A leucine on a helix of RecX, a regulatory protein from Bacteroidota, lay at the center of this site, with hydrophobic neighbors around it and charged residues toward the edges. The binder was a nanobody, numbered here sequentially along its chain, as is the target. Every structure and every effect on binding described below came from computation, and none was measured.

The target sequence, possibly a single domain of the protein: MKLANWGVEPEKAQTILEHLEDENFLSEKRFAKMYTTSKVNQNKWGKVRIELELMKRNIPEKYISEAINEIDEEKYLKNFNVLVSFKSKESLDLNPLIRKQKIIAFLISKGYEEDYIQQNFHI

The starting nanobody: EVQLVESGGGLVQAGGSLRLSCAASGSISRIYSTGWYRQAPGKQRVVVASIFFDGSTEYSNSVKGRFTISRDNAKNTVYLQMNSLKPEDTAVYYCWLLKISGGGYWGQGTQVTVSS

Here is the predicted structure of the unmutated complex.
Amino acid sequence: MKLANWGVEPEKAQTILEHLEDENFLSEKRFAKMYTTSKVNQNKWGKVRIELELMKRNIPEKYISEAINEIDEEKYLKNFNVLVSFKSKESLDLNPLIRKQKIIAFLISKGYEEDYIQQNFHI
Amino acid sequence: EVQLVESGGGLVQAGGSLRLSCAASGSISRIYSTGWYRQAPGKQRVVVASIFFDGSTEYSNSVKGRFTISRDNAKNTVYLQMNSLKPEDTAVYYCWLLKISGGGYWGQGTQVTVSS
Repeated sequence: MKLANWGVEPEKAQTILEHLEDENFLSEKRFAKMYTTSKVNQNKWGKVRIELELMKRNIPEKYISEAINEIDEEKYLKNFNVLVSFKSKESLDLNPLIRKQKIIAFLISKGYEEDYIQQNFHI
Repeated sequence: EVQLVESGGGLVQAGGSLRLSCAASGSISRIYSTGWYRQAPGKQRVVVASIFFDGSTEYSNSVKGRFTISRDNAKNTVYLQMNSLKPEDTAVYYCWLLKISGGGYWGQGTQVTVSS
């Protein structure tokens, strides 16, 4: 975020820029937390999809990491299991292997990490 | 662990075309999404095109119909075909890659300059 060359009187420009950057970072940090909480609670999104959408919104990587690390892991697992149950019931008349593949694809589309799926997905 | 190298930038007259390439190397697992963003001098970066694990694509309104993103999985390369270029397309173009396991990577960027 500090890559811009402002090209004005250095000391005055630097002080003004630091003030503006601090206010912008605080706003971006708050947005990242609010966005993450909303998407977990309302949409049951996984961390990968949240990471992508925050990246698209120009949020610095450290605020993305902080917001994702603050996710309630118990809620995250509950959401995961709800989605597995929902998709399993929707696919009951399919070949079991095909049903498993569809559930996994669905979880990936919601943004759940591949290793998290491997660790927590039970038939 | 993943390295991204962009190429294909340069100077082109308005109305012209360029094709950008982004080659990925290193420990590449399955990809959740990859794409391109651009940053013009003094402006915030803007995502211009994305391609997802299921093959679906998204474009910003400013480039729809002019730019096409595509992927060659055998070469671990994503392309951005840019047609009908305009001076406002002048920017540094960066690719990104986001793994299905999480974790994003960014390239170093390639300059595209469109003269009127």

That leucine, the target's Leu52, met the binder's Tyr32, Phe52, Trp96 and Leu98. Each candidate was made from the template, meaning the best design so far, and compared with it.

The first candidate had methionine in place of Ser33, glutamate in place of Leu98 and phenylalanine in place of Gly102. Leu98, in CDR3, had rested against the target's Val48, Glu51 and Leu52, while the other two only grazed the site. It ranked far lower, with no reliable binding pose. An acid beside the target's Glu51 may have been costly, though the two bulkier side chains could also have interfered.

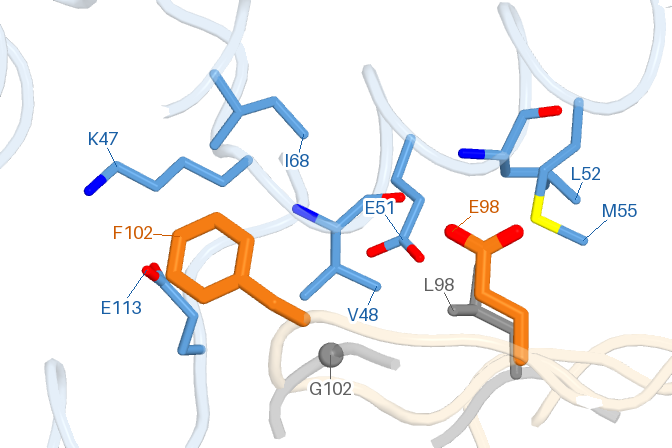
Glutamate at 98 and phenylalanine at 102, overlaid on the template's pose near the target's Val48, Glu51 and Leu52, with old side chains gray, new ones orange and target residues blue. In every panel, a dashed line is a polar contact in that particular model; the description keeps to bonds found in a majority of the models.

Next came serine in place of Tyr32, tyrosine in place of Glu58 and arginine in place of Gly103. Tyr32, in CDR1, had covered the target's Val48, Arg49, Leu52 and Ile108. Glu58 had formed a salt bridge with the target's Lys56, and the backbone of Gly103 had hydrogen-bonded to its Glu51. The combination was predicted to impair binding severely, and its placement was uncertain. With all three positions disturbed, no single cause could be assigned.

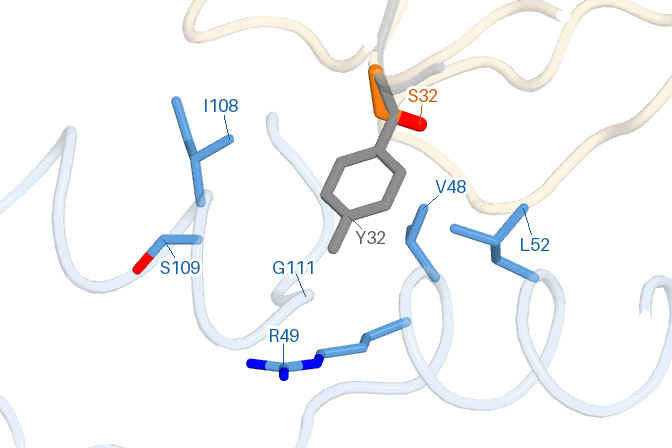
Serine in place of Tyr32, overlaid on the template's pose by the target's Val48, Arg49, Leu52 and Ile108.

Phenylalanine in place of Tyr32, on its own, removed only the hydroxyl from the ring covering that patch. The candidate ranked about level with the template and was not adopted. Phenylalanine reached the same target residues, suggesting that the ring did the work in this pose.

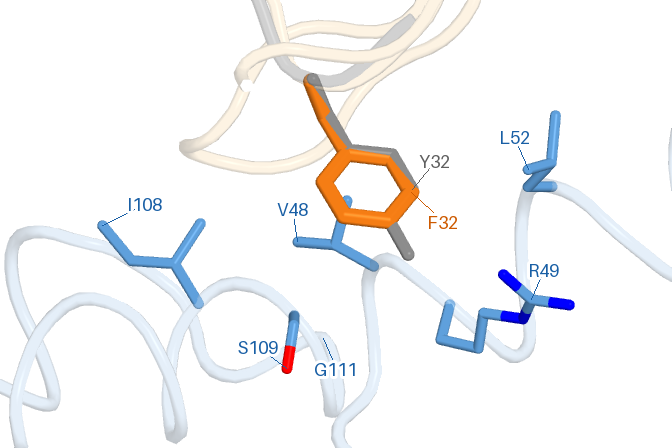
Phenylalanine in place of Tyr32, with the target's Val48, Arg49, Leu52 and Ile108.

Another candidate combined phenylalanine in place of Tyr32 with arginine in place of both Leu98 and Lys99. Leu98 had sat on the target's Val48, Glu51 and Leu52, and Lys99 had only brushed Val48. It was far inferior by the score and could not be placed with confidence. Since phenylalanine alone had been neutral, suspicion fell on the arginines, especially at 98, where a charge displaced a hydrophobic contact.

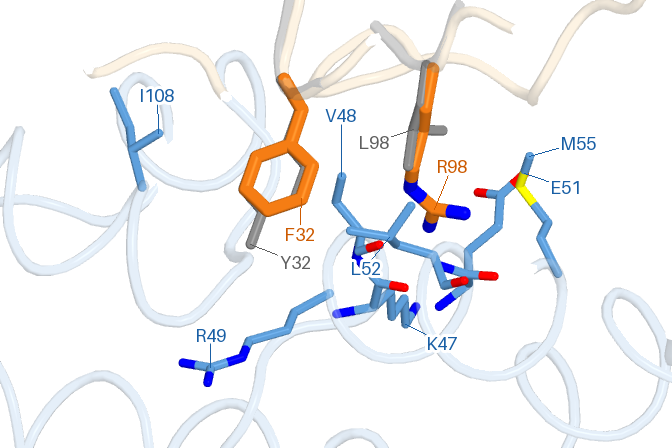
Phenylalanine at 32 and arginine at 98, overlaid on the template's pose near the target's Val48, Glu51, Leu52 and Ile108.

Glutamine in place of Phe53 altered a CDR2 residue that had leaned on the target's Ile108 and Ser109. This mutation was predicted to impair binding, and the pose became doubtful. A polar amide was probably a poor substitute for the ring's broad nonpolar face.

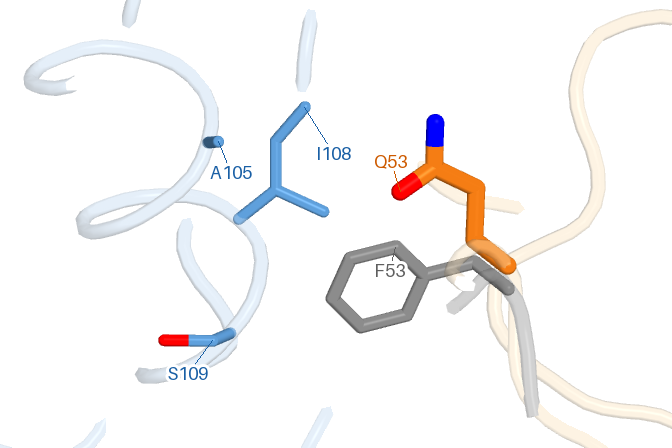
Glutamine in place of Phe53, beside the target's Ala105, Ile108 and Ser109.

Asparagine in place of Tyr32 was tried with leucine in place of Gly102 and serine in place of Gly103. The tyrosine had covered the hydrophobic patch, Gly102 had skimmed the target's Val48 and Glu51, and Gly103 had bonded to Glu51. The candidate ranked much lower and yielded no dependable pose. Either the missing ring or a less flexible CDR3 could have been responsible.

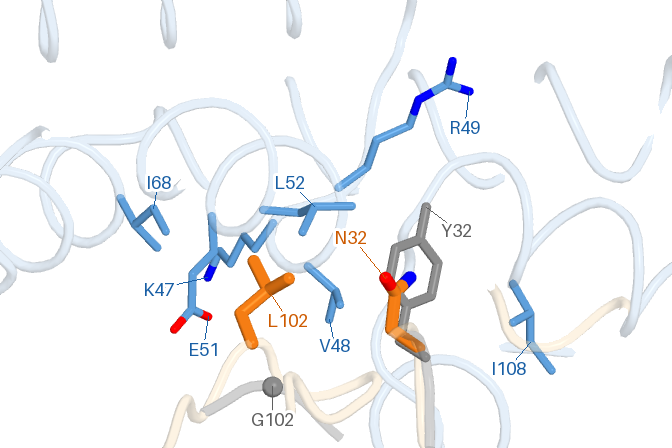
Asparagine at 32 and leucine at 102, overlaid on the template's pose near the target's Val48, Arg49, Glu51 and Leu52.

Leucine in place of Tyr32 came with asparagine in place of both Ser33 and Ser50. Unlike the well-packed tyrosine, these serines had made only glancing contact, with the target's Leu52 and Lys56 respectively. A large loss of binding was predicted, and no clear pose emerged. Leucine may have been unable to stand in for a flat ring, but the asparagines clouded that reading.

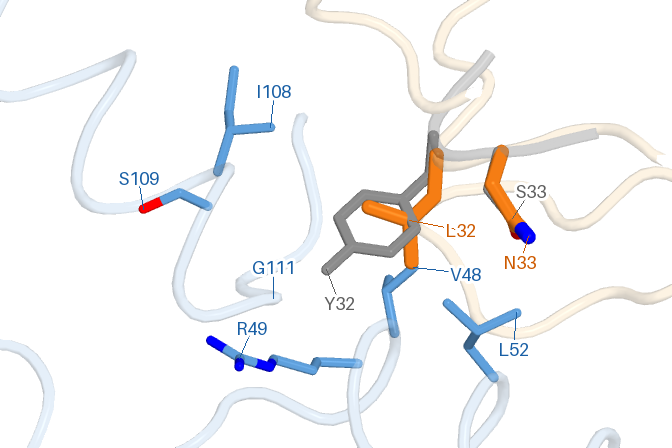
Leucine at 32 and asparagine at 33, overlaid on the template's pose by the target's Val48, Arg49, Leu52 and Ile108.

Aspartate in place of Gly103 changed one of the CDR3 residues whose backbone bonded to the target's Glu51. By the score it was far inferior, and the complex was not confidently modelled. The loop may have needed a glycine to make this approach, which would also fit the candidates with arginine or serine here. Repulsion from Glu51 could have added to the cost.

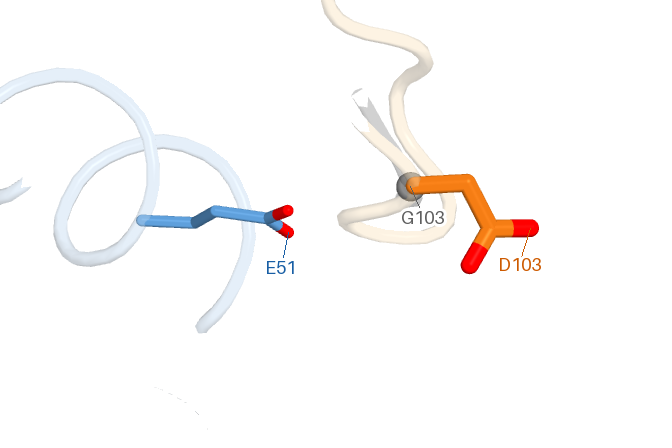
Aspartate in place of Gly103, overlaid on the template's pose next to the target's Glu51.

Serine in place of Phe53 put a small polar group where the ring had met the target's Ile108 and Ser109. It ranked far lower, without a trustworthy pose. The drop exceeded that for glutamine, consistent with a position that benefited from both bulk and nonpolar surface.

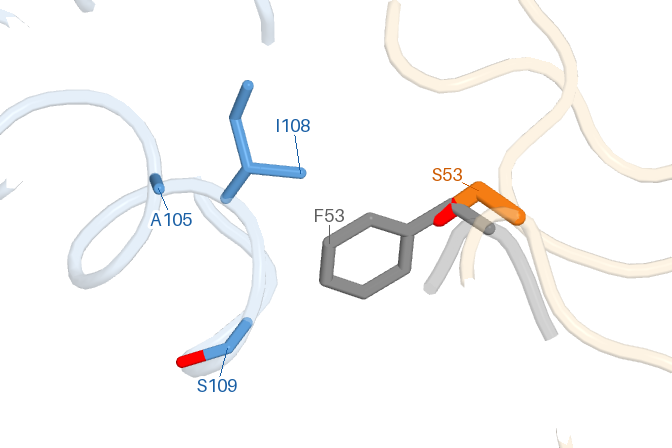
Serine in place of Phe53, beside the target's Ala105, Ile108 and Ser109.

Isoleucine in place of Tyr32 was combined with alanine in place of both Gly102 and Gly104. Besides the tyrosine's patch, this involved the light touch of Gly102 on the target and the backbone hydrogen bond from Gly104 to its Glu51. Binding was predicted to be greatly impaired, and the pose was unresolved. Loss of the ring was again a plausible cause, though inseparable from the loop mutations.

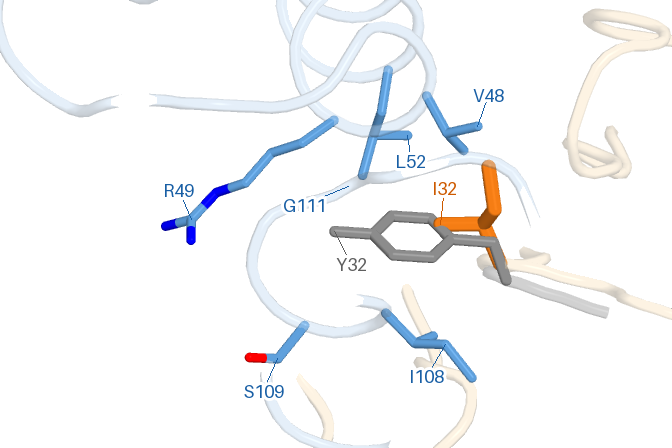
Isoleucine in place of Tyr32, overlaid on the template's pose by the target's Val48, Arg49, Leu52 and Ile108.

Leucine in place of Arg30 changed the CDR1 residue that had formed a salt bridge with the target's Glu114. This candidate was inferior by the score, with uncertain placement. Leucine cannot pair with a carboxylate, so the lost bridge was the likely reason.

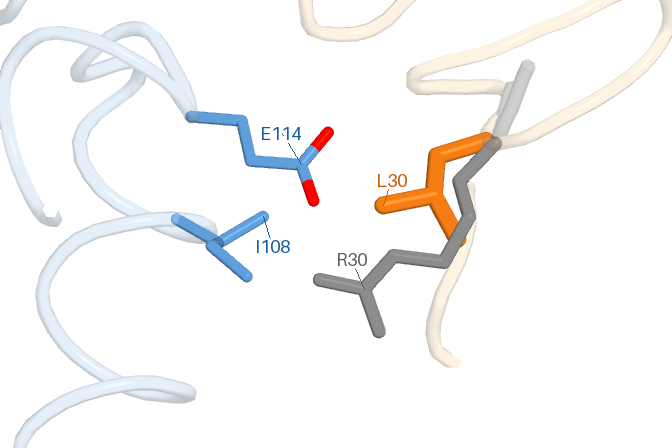
Leucine in place of Arg30, near the target's Ile108 and Glu114.

The next candidate carried serine in place of Phe52, glutamine in place of Glu58 and lysine in place of Gly104. The old residues had supplied packing on the target's Leu52, the salt bridge to its Lys56 and a backbone bond to its Glu51. It ranked far higher and became the template. Lys104 formed salt bridges with the target's Glu51 and Glu61 and lay along Met55. Gln58 hydrogen-bonded to Lys56 and packed against it, while Ser52 made little contact with the target's Leu52.

The wider interface shifted too. The binder's Val46 and Val47 engaged the target's Asn58, and Ile100 gained a backbone-to-backbone hydrogen bond with the target's Glu114. The binder's Phe53 lost contact with Ile108, Leu98 moved off Glu51, and Gly103 gave up its bond to Glu51. A lysine between two acids was an attractive explanation for the gain, but none of the three mutations was tested alone.

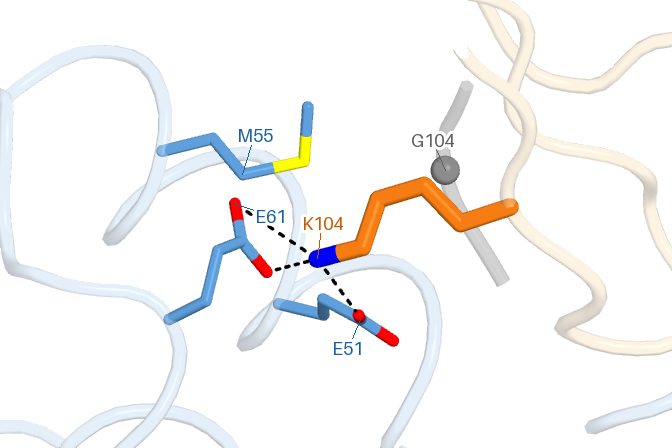
Lysine in place of Gly104, with the target's Glu51, Met55 and Glu61.

On this template, serine in place of Ile100 shortened a CDR3 residue that had touched the target's Ile108 and Glu114 and bonded to the latter's backbone. The mutation was predicted to improve binding and was carried forward. Ser100 kept its packing and backbone bond with Glu114 but left Ile108, which the binder's Arg30 now reached. The smaller side chain may have made room for that arginine.

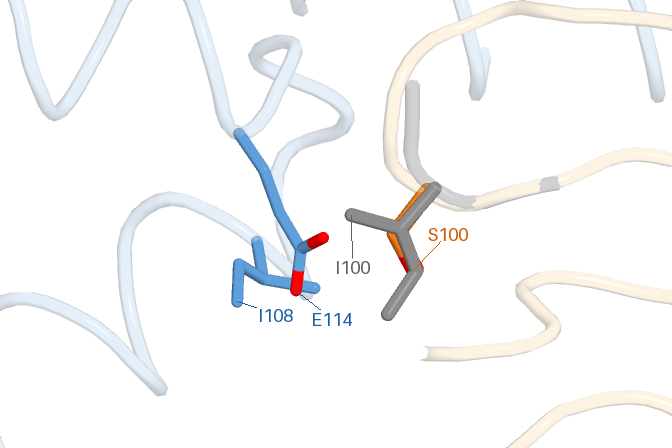
Serine in place of Ile100, beside the target's Ile108 and Glu114.

Glutamine in place of Ser29, isoleucine in place of Tyr32 and threonine in place of Ser52 were then tried together. The serines had lain at the fringes of the target's Glu114 and Leu52. Tyr32 by now also touched the target's Gly111 and hydrogen-bonded to the backbone of its Ser109. The candidate ranked far lower and had no credible pose. Isoleucine could supply neither the ring nor that bond, although the other mutations may have contributed.

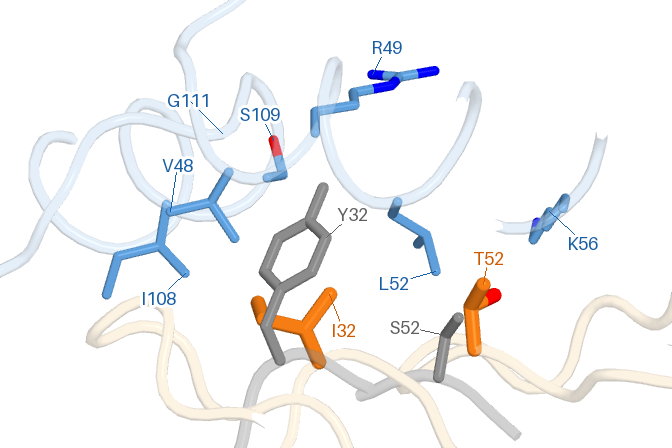
Isoleucine at 32 and threonine at 52, near the target's Val48, Arg49, Leu52, Lys56 and Ser109.

Alanine in place of Ser100 took the hydroxyl off the residue that sat against the target's Glu114 and bonded to its backbone. Predicted binding was essentially unchanged, so the template kept serine. Alanine preserved both interactions, implying that small size mattered more here than the hydroxyl.

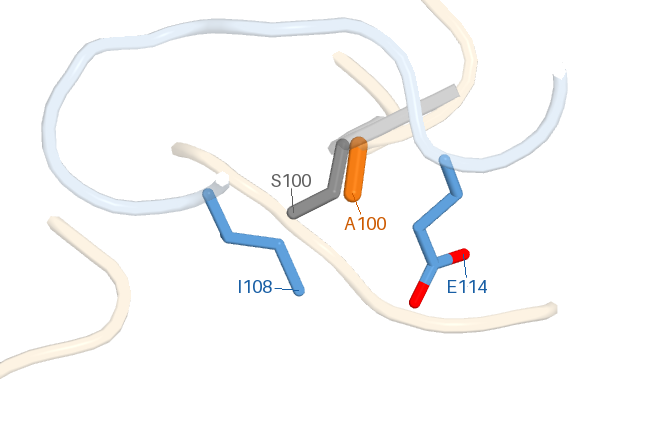
Alanine in place of Ser100, beside the target's Ile108 and Glu114.

Proline in place of Gln58 was joined by glutamine in place of Leu98 and threonine in place of Ser100. Those residues had engaged, respectively, the target's Lys56, its Val48 and Leu52, and its Glu114. The result was inferior by the score. Pro58 scarcely reached Lys56, and Gln98 bonded to the backbone of Val48 but lost the target's Leu52. Thr100 added a hydrogen bond to Glu114 and, like isoleucine before it, touched Ile108.

Elsewhere, the binder's Arg45 gained a salt bridge with the target's Glu61 and a bond to the backbone of its Ile59. However, the binder's Arg30 lost its packing on Glu114, Tyr37 its bond to Met55, and Val46 its contact with the target's Asn58. The new polar contacts apparently did not repay these losses.

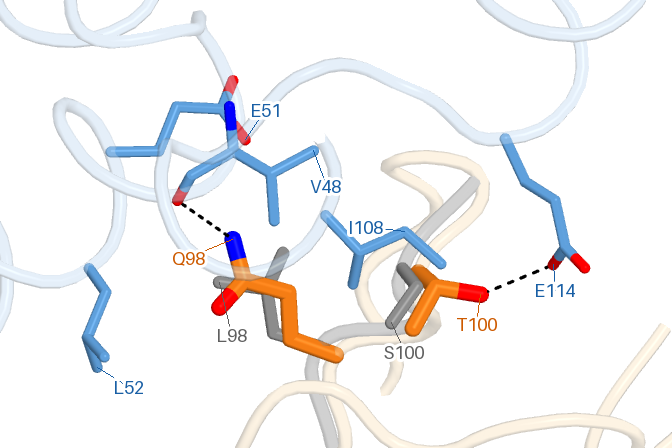
Threonine at 100 and glutamine at 98, with the target's Val48, Glu51, Leu52, Ile108 and Glu114.

The best design overall therefore carried Ser52, Gln58, Ser100 and Lys104. It ranked far higher than the starting nanobody and had a confidently predicted interface.

Its sequence: EVQLVESGGGLVQAGGSLRLSCAASGSISRIYSTGWYRQAPGKQRVVVASISFDGSTQYSNSVKGRFTISRDNAKNTVYLQMNSLKPEDTAVYYCWLLKSSGGKYWGQGTQVTVSS

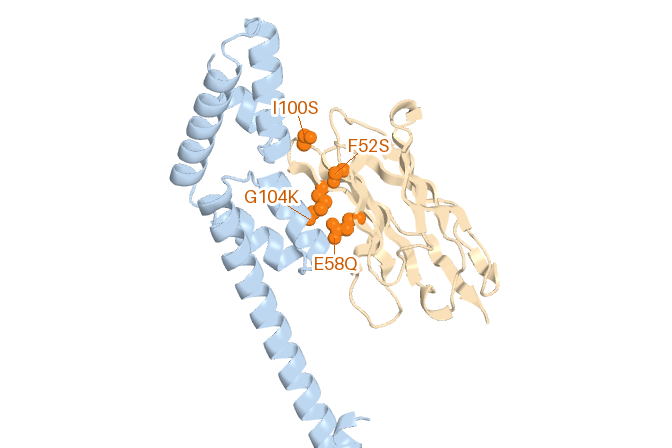
The whole final complex, with the target pale blue, the binder pale orange and side chains that differ from the start as orange spheres.

The predictions favored a binder with a hydrophobic center and positive charges facing the target's acids. In the center, that meant an aromatic ring at 32 over the target's Val48, Arg49, Leu52 and Ile108, leucine at 98, and a large nonpolar residue at 53 by the target's Ser109. Phenylalanine matched tyrosine at 32, but only in the starting pose, before the bond to Ser109 appeared. The binder's Trp96, Tyr37, Val46 and Val47 covered the target's surface from Leu52 to Asn58 and were never varied.

At the edges, the predictions favored arginine at 30 for the target's Glu114, and serine or alanine at 100, where the backbone made the hydrogen bond. Lysine at 104, facing the target's Glu51 and Glu61, was favored as a set with Ser52 and Gln58. The single mutations argued against small or polar residues at 53, leucine at 30 and aspartate at 103. Nonaromatic residues at 32 and charged or polar ones at 98 also looked best avoided, though that evidence came only from candidates with several mutations.